Nanobody design against muconolactone Delta-isomerase

Target, muconolactone Delta-isomerase from Actinomycetes: MTSHFIVQIELAAPDDLSAETLVSLRAQETVRARELAEAGALIRLWRIPTRWANIGLWAADDEAALRSTLDSLPLRSLMTITISPVVRHPSDPDGDCNQRTDQR

Starting nanobody, numbered sequentially: QVQLVESGGSLVQPGGSLRLSCAASGRIKIILAMGWFRQAPGKEREFVAAIRWKDGKTNYADSAKGRFTLSRDNTKNTVYLQMNSLKPDDTAVYYCAASLANIGLSSERGYNYWGQGTQVTVSS

Here is the predicted structure of the unmutated complex.
């Protein structure tokens, strides 16, 4: 059974993190995010403009599984994470809302 | 890339026990879960058990529940499947699998790397 979550991530580098280390971690993050997207865990990702932050739509079996997945991100130690579980809304214009009126 | 090597498959009598091992090597830091599947002759591969790497949560197929125990040794990057009260219906090739994400762990689709299999035969 797959659950869905909106995940907001705010990032901040500590003052003592070298530019070289940060570049390396960002490159590793790109590779890891692609792997997670290919596995179906990362569905959508949007950058929040004007700051180092993003919002994503994620899938996992439960919230503990999601947190374990997020902990595998190379930049995890720089992140503050907010997780909101979500389900499809009947009025979702991109969803199958006309068929999913919960056949009473 | 991740390599998985199963071992411990053998011929045993009904009612017997057997312990399978699966050792992971390569890019093991990216593994988030490990699982066991099996395939009997002429049947589709089916889920047996899975363990989430970080919190150790396990899940078992109904056919394995109460008889099989999945455990891990993080220091050796190895998982073990202890199989007790074996029945002829447990005869199959057992495959170890590793997942890069914690999603769909009861399905083959949830796994990215597979071992080559180890034969378990339960025969009177």
């Amino acid at each position: 059974m797959t659950s869905h979550f909106i995940v907001q991530i705010e990032l901040a580098a500590p003052d003592d993190l070298s530019a070289e280390t940060l570049v390396s971690l960002r490159a590793q993050e790109t590779v890891r995010a692609r792997e997670l997207a290919e596995a179906g865990a990362l569905i959508r990702l949007w950058r929040i403009p004007t700051r180092w932050a993003n919002i994503g739509l994620w899938a996992a079996d439960d919230e503990a599984a999601l947190r374990s997945t997020l902990d595998s991100l190379p930049l995890r130690s720089l992140m503050t994470i907010t997780i909101s579980p979500v389900v499809r809304h009947p009025s979702d214009p991109d969803g199958d809302c006309n068929q999913r009126t919960d056949q009473r | 890339q991740v390599q998985l090597v199963e071992s411990g498959g053998s011929l045993v009598q009904p009612g017997g026990s057997l312990r399978l091992s699966c050792a992971a090597s390569g890019r093991i830091k990216i593994i988030l879960a490990m699982g066991w599947f099996r395939q009997a002759p002429g049947k589709e591969r089916e889920f047996v058990a899975a363990i989430r790497w970080k919190d150790g949560k396990t899940n078992y197929a109904d056919s394995a529940k109460g008889r099989f125990t999945l455990s891990r040794d993080n220091t050796k990057n190895t998982v073990y499947l202890q199989m007790n009260s074996l029945k002829p219906d447990d005869t199959a090739v057992y495959y170890c699998a590793a997942s890069l994400a914690n999603i769909g762990l009861s399905s083959e689709r949830g796994y990215n790397y597979w071992g080559q299999g180890t034969q378990v035969t339960v025969s009177s």

All structures and binding effects here are computed, not measured.

Trial 1. What does p.Leu32Thr + p.Asn102Leu do to the starting nanobody, our first reference?

Prediction: Affinity is lower, and the complex cannot be modelled reliably. In the reference, CDR1 Leu32 rests against target Thr69, while CDR3 Asn102 hydrogen-bonds to target Asp61, Ala65 and Ser68. Threonine offers less hydrophobic surface and leucine's side chain cannot hydrogen-bond, so either swap could be responsible.

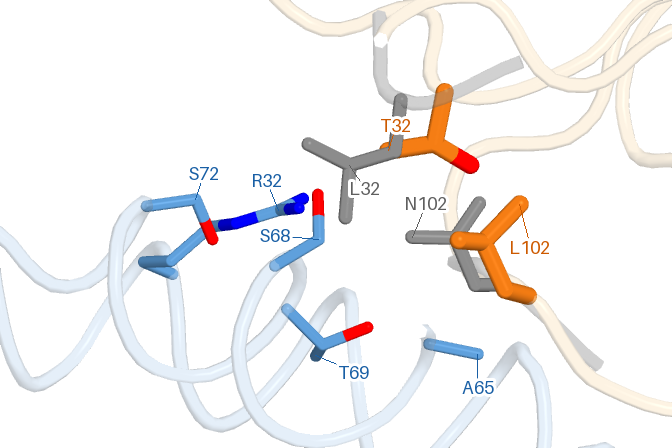
The p.Asn102Leu + p.Leu32Thr swaps near target Ala65, Ser68 and Thr69, with old side chains gray, new ones orange and target residues blue. In every panel, a dashed line is a polar contact in that particular model; the description keeps to bonds found in a majority of the models.

Trial 2. How does p.Arg27Asn + p.Leu32Met + p.Leu105Tyr fare?

Prediction: It ranks lower, with no dependable binding geometry. Neutral asparagine cannot keep the salt bridge from CDR1 Arg27 to target Glu35. Methionine also alters the side chain facing target Thr69, and tyrosine adds bulk where CDR3 Leu105 only grazes target Asp61.

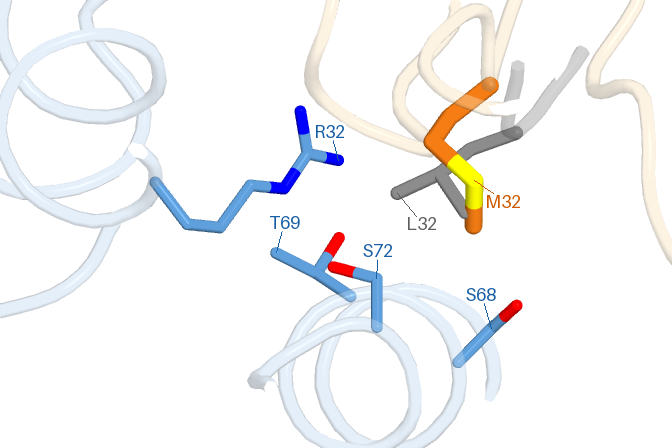
The p.Leu32Met swap near target Ser68, Thr69 and Ser72.

Trial 3. What follows from p.Arg27Gly + p.Asp55Lys + p.Ile103Thr?

Prediction: The effect is negative, and the nanobody's placement is uncertain. Glycine removes the charge facing target Glu35, and lysine reverses that of CDR2 Asp55, which skims target Ala64. Threonine brings a hydroxyl to the largely nonpolar spot where CDR3 Ile103 meets target Thr2, Ala59 and Ala60.

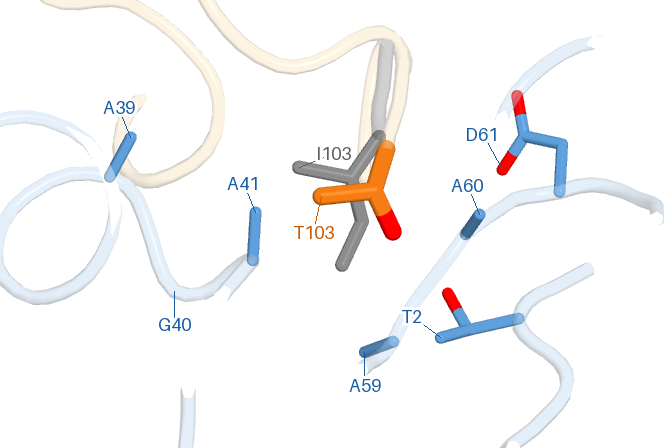
The p.Ile103Thr swap near target Thr2, Ala59 and Ala60.

Trial 4. What about p.Asn112Arg alone?

Prediction: Affinity is about the same, so the reference stays. CDR3 Asn112 only brushes target Ala39, whereas arginine forms a salt bridge with target Glu38, and the nanobody's Ile103 gains contact with target Ala41. Competition from water may explain why the new charge pair adds so little.

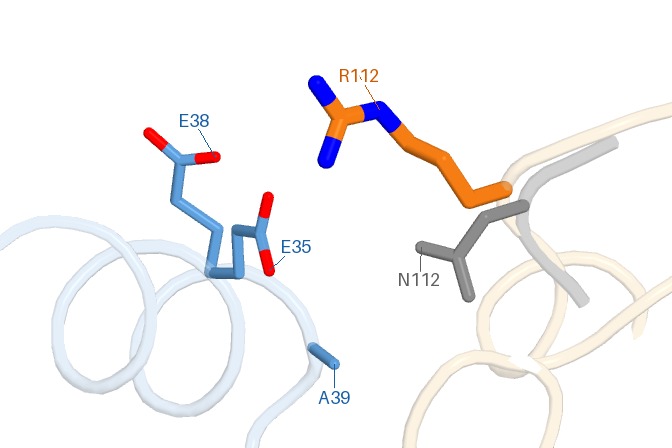
The p.Asn112Arg swap near target Glu35, Glu38 and Ala39.

Trial 5. Where does p.Arg27Gly + p.Ile103Val + p.Leu105Pro rank?

Prediction: It ranks lower, without a trustworthy model of the complex. Valine shortens the side chain facing target Ala59 and Ala60, and proline constrains CDR3 near target Asp61. As in trials 2 and 3, the salt bridge partner of target Glu35 is gone, which makes that loss a plausible but unisolated cause.

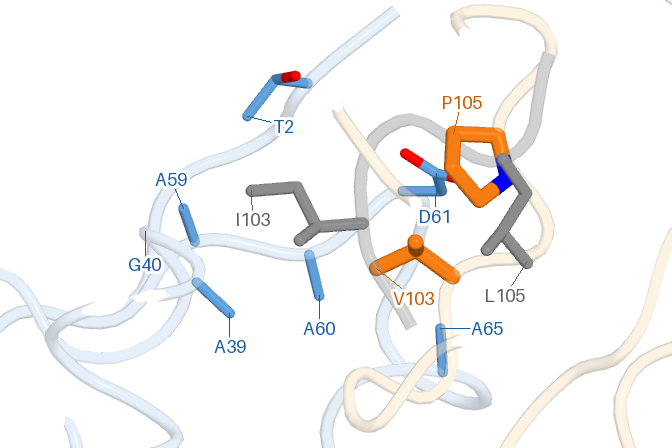
The p.Ile103Val + p.Leu105Pro swaps, overlaid on the reference pose, near target Ala59, Ala60 and Asp61.

Trial 6. What is the effect of p.Ile30Phe + p.Gly104Arg?

Prediction: Affinity is higher, and this becomes the reference. CDR1 Ile30 hardly reaches target Arg32 and Glu35, but phenylalanine lies against Arg32, a good partner for an aromatic ring. In CDR3, Arg104 keeps glycine's backbone hydrogen bond to target Asp61 and adds a bond to the backbone of target Ala39. Nearby, Ala101 gains a backbone bond to target Thr69, while Asn102 loses its bond to target Asp61. Either swap could account for the gain.

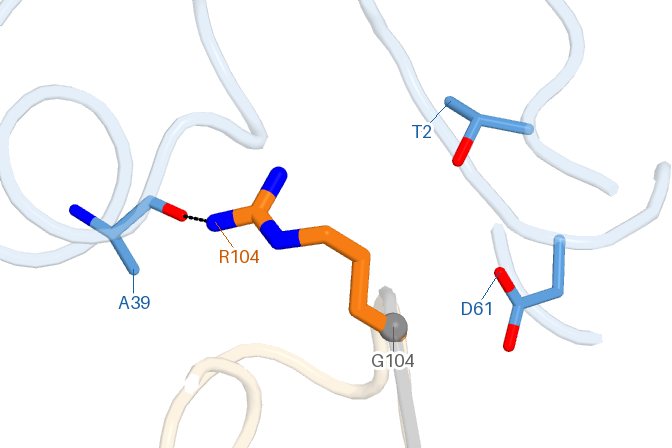
The p.Gly104Arg swap near target Thr2, Ala39 and Asp61.

Trial 7. How does CDR3 respond to p.Asn102Pro + p.Ile103Val + p.Arg104Gly?

Prediction: The variant is expected to bind more tightly and takes over as the reference. Pro102 keeps asparagine's contact with target Ala65, gives up the hydrogen bond there, and restores the backbone bond to target Asp61. Val103, like isoleucine, covers target Ala41, Ala59 and Ala60. Gly104 drops arginine's bond to target Ala39 but still holds Asp61, now joined by the backbone of Leu105. The nanobody's Leu32 loses contact with target Thr69 and Ser72, and its Ala101 releases Thr69. Proline may brace the loop in a shape that suits Asp61, though no swap is isolated.

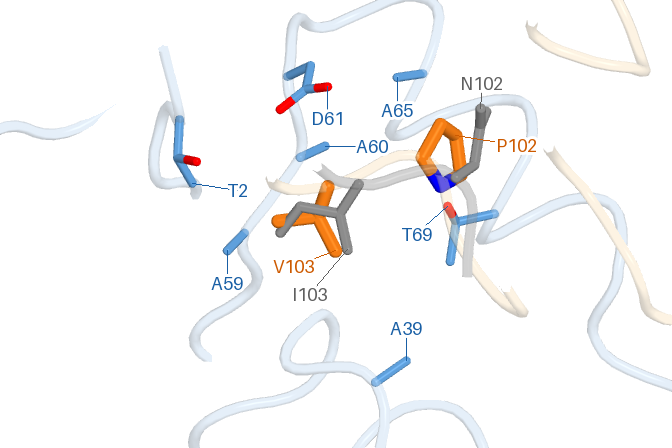
The p.Ile103Val + p.Asn102Pro swaps near target Ala59, Ala60, Asp61 and Ala65.

Trial 8. What happens with p.Ile28Thr?

Prediction: The ranking is essentially unchanged, and the reference stays. Neither side chain at this CDR1 position makes lasting contact with the target, which probably explains the indifference.

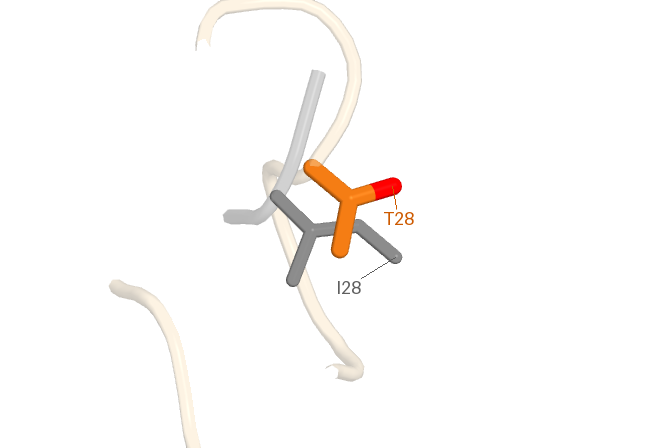
The p.Ile28Thr swap, with no target residue close enough to draw.

Trial 9. How does p.Phe30Thr + p.Val103Tyr + p.Ser106Asp compare?

Prediction: Affinity is much lower, and no reliable complex emerges. Threonine removes the ring lying against target Arg32. Tyrosine may be too large for valine's place among target Ala41, Ala59 and Ala60. Aspartate, replacing a CDR3 serine with no lasting contact, adds negative charge near an already acidic surface.

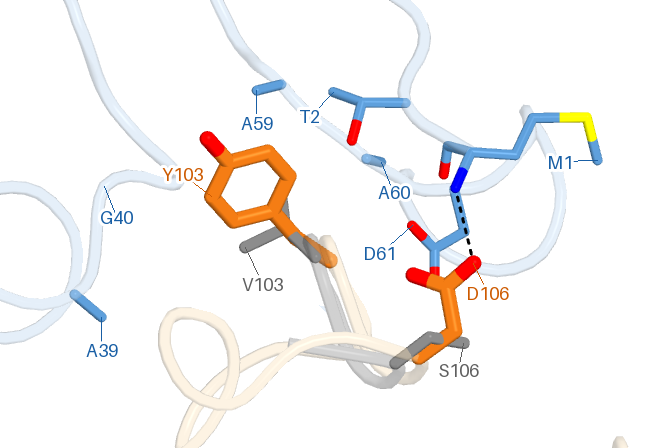
The p.Val103Tyr + p.Ser106Asp swaps near target Thr2, Ala59, Ala60 and Asp61.

Trial 10. What does p.Ala101Thr do by itself?

Prediction: The effect is strongly negative, leaving the binding mode unresolved. CDR3 Ala101 lightly touches target Leu36, Ala39, Ala41 and Thr69. This mostly nonpolar niche probably cannot accommodate threonine's branch or satisfy its hydroxyl, so light contact need not mean spare room.

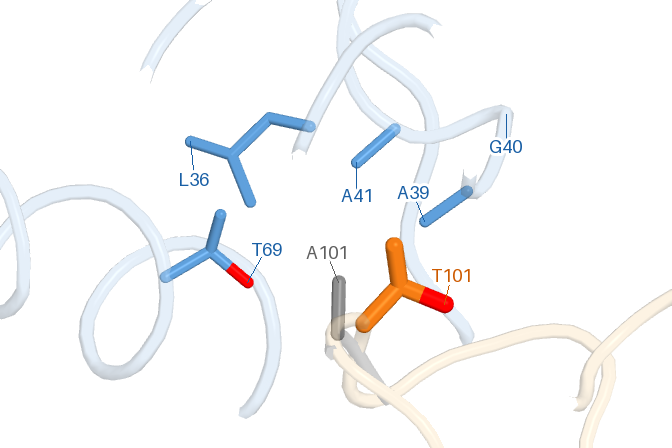
The p.Ala101Thr swap, overlaid on the reference pose, near target Leu36, Ala39, Ala41 and Thr69.

Trial 11. What comes of p.Ser107Asn + p.Gly110Pro + p.Asn112Arg in CDR3?

Prediction: The variant ranks higher and is the new reference. Position 107 stays clear of the target, but Pro110 meets target Ala39, which glycine did not, and Arg112 turns a glancing contact into a salt bridge with target Glu38. The nanobody's Val103 reaches target Gly40, its Arg109 bonds to the backbone of target Ala37, and its Leu105 lets go of target Asp61. Since Arg112 alone was neutral in trial 4, the gain may depend on the other swaps or the reshaped loop.

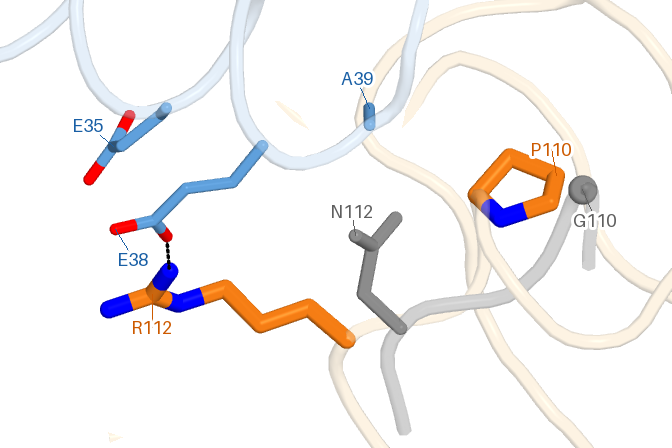
The p.Asn112Arg + p.Gly110Pro swaps near target Glu35, Glu38 and Ala39.

Trial 12. And p.Leu100Pro + p.Pro102Val + p.Arg109Asp, also in CDR3?

Prediction: This variant should bind far more weakly, and its position is poorly defined. Proline may distort the backbone where Leu100 bonds to target Arg32 and leans on target Glu35. Valine removes the ring beside target Ala65. Aspartate cannot donate Arg109's hydrogen bonds to the backbone of target Ala37 and Glu38, and may be repelled by that helix end.

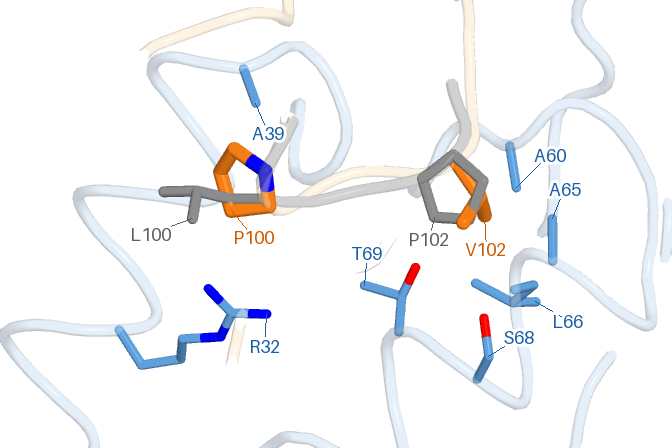
The p.Pro102Val + p.Leu100Pro swaps, overlaid on the reference pose, near target Arg32, Ala65 and Thr69.

Trial 13. Where does p.Arg52Leu + p.Leu105Tyr land?

Prediction: It ranks much lower, with no credible docked arrangement. Leucine cannot form the salt bridge from CDR2 Arg52 to target Asp62. Tyrosine, also present in trial 2, may crowd the loop beside target Asp61, so the cause remains ambiguous.

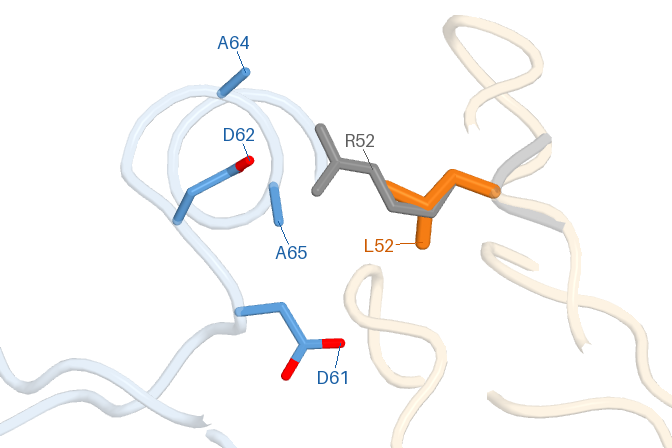
The p.Arg52Leu swap, overlaid on the reference pose, near target Asp61, Asp62 and Ala65.

Trial 14. What results from p.Asp55Ser + p.Lys57Tyr + p.Gly104Asp?

Prediction: Affinity is far lower, and the modelled complex is unreliable. Serine alters only a faint contact with target Ala64, but tyrosine removes the salt bridge from CDR2 Lys57 to target Asp62. Aspartate puts a like charge beside target Asp61, where Gly104 makes its backbone bond. Arginine was tolerated there, so charge is a likelier problem than size.

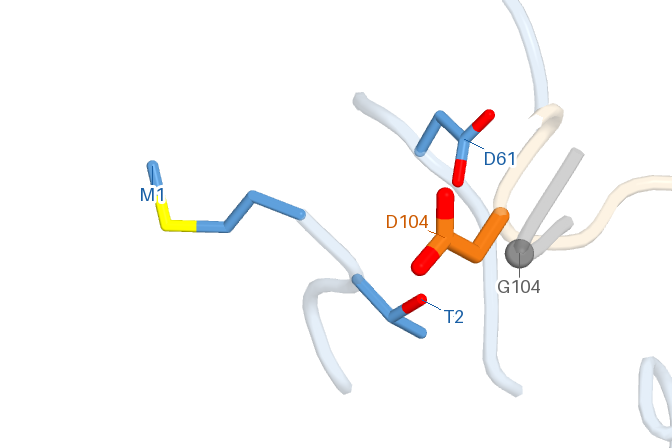
The p.Gly104Asp swap, overlaid on the reference pose, near target Met1, Thr2 and Asp61.

Trial 15. What does p.Ser99Ala change?

Prediction: The effect is positive, and the swap is carried forward. Neither residue at this CDR3 position steadily touches the target. Elsewhere, the nanobody's Phe30 gains a backbone bond to target Arg32, and its Arg109 settles against target Ala39 and Gly40 as Pro110 leaves Ala39. The benefit seems indirect, perhaps through loop shape.

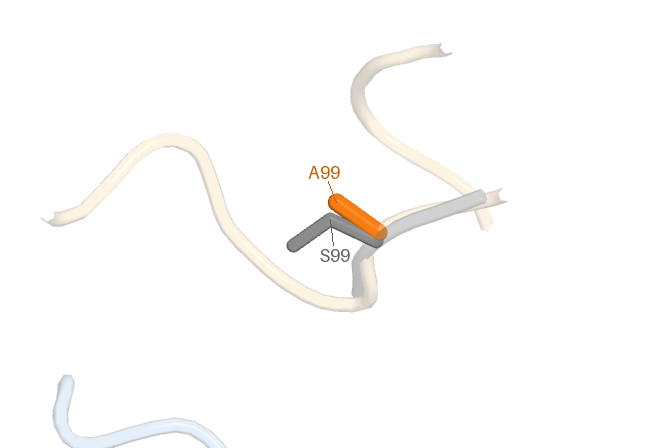
The p.Ser99Ala swap, with no target residue close enough to draw.

Trial 16. How does p.Lys54Ser fare?

Prediction: Affinity is about level, so the reference stays. CDR2 Lys54 lies along target Ser68 and forms a salt bridge with target Asp71, whereas serine just brushes Ser68. That bridge apparently contributes little.

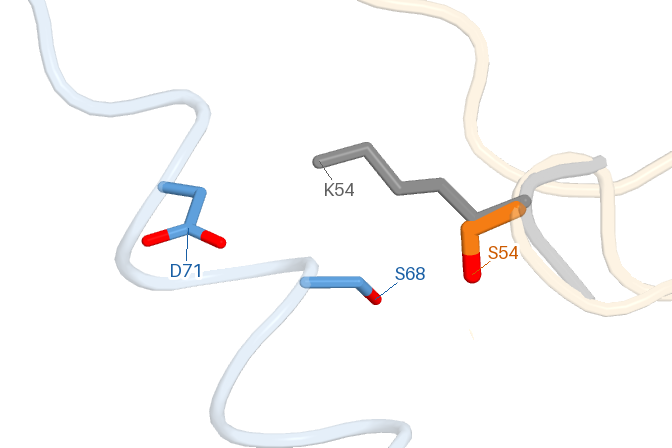
The p.Lys54Ser swap near target Ser68 and Asp71.

The best design is that of trial 15, which has a confidently modelled interface and is predicted to bind far more tightly than the start. It carries p.Ile30Phe + p.Ser99Ala + p.Asn102Pro + p.Ile103Val + p.Ser107Asn + p.Gly110Pro + p.Asn112Arg.

Final sequence: QVQLVESGGSLVQPGGSLRLSCAASGRIKFILAMGWFRQAPGKEREFVAAIRWKDGKTNYADSAKGRFTLSRDNTKNTVYLQMNSLKPDDTAVYYCAAALAPVGLSNERPYRYWGQGTQVTVSS

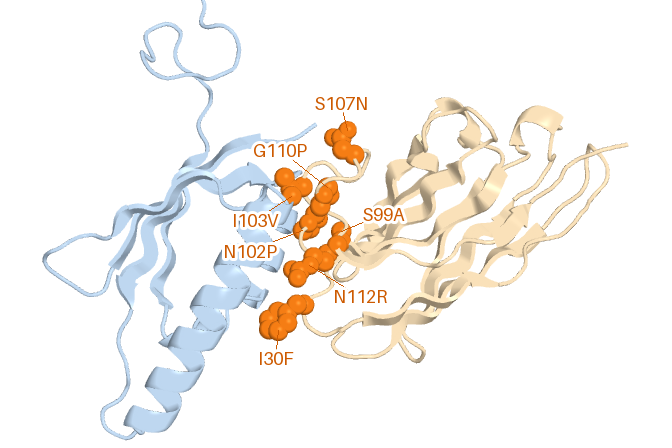
The whole final complex, with the target pale blue, the nanobody pale orange and side chains that differ from the start as orange spheres.

For this target, the predictions favor a compact CDR3 tip: alanine at 101, proline at 102 against target Ala65, valine at 103 over target Gly40, Ala41, Ala59 and Ala60, and glycine at 104, with backbone bonds to target Asp61. Alanine is preferred to serine at 99. Around the tip, the nanobody's Phe30 and Leu100 engage target Arg32, and its Leu32 covers target Thr69.

They also favor positive side chains facing the target's acidic groups and helix end: Arg27 at target Glu35, Arg52 and Lys57 at target Asp62, and Arg109 at the backbone of target Ala37 and Glu38. The salt bridges from nanobody positions 54 and 112 appear to matter less. Avoid threonine at 101 and, on the weaker evidence of combined swaps, tyrosine at 103 or 105, aspartate at 104 or 109, and loss of the charges facing target Glu35 and Asp62.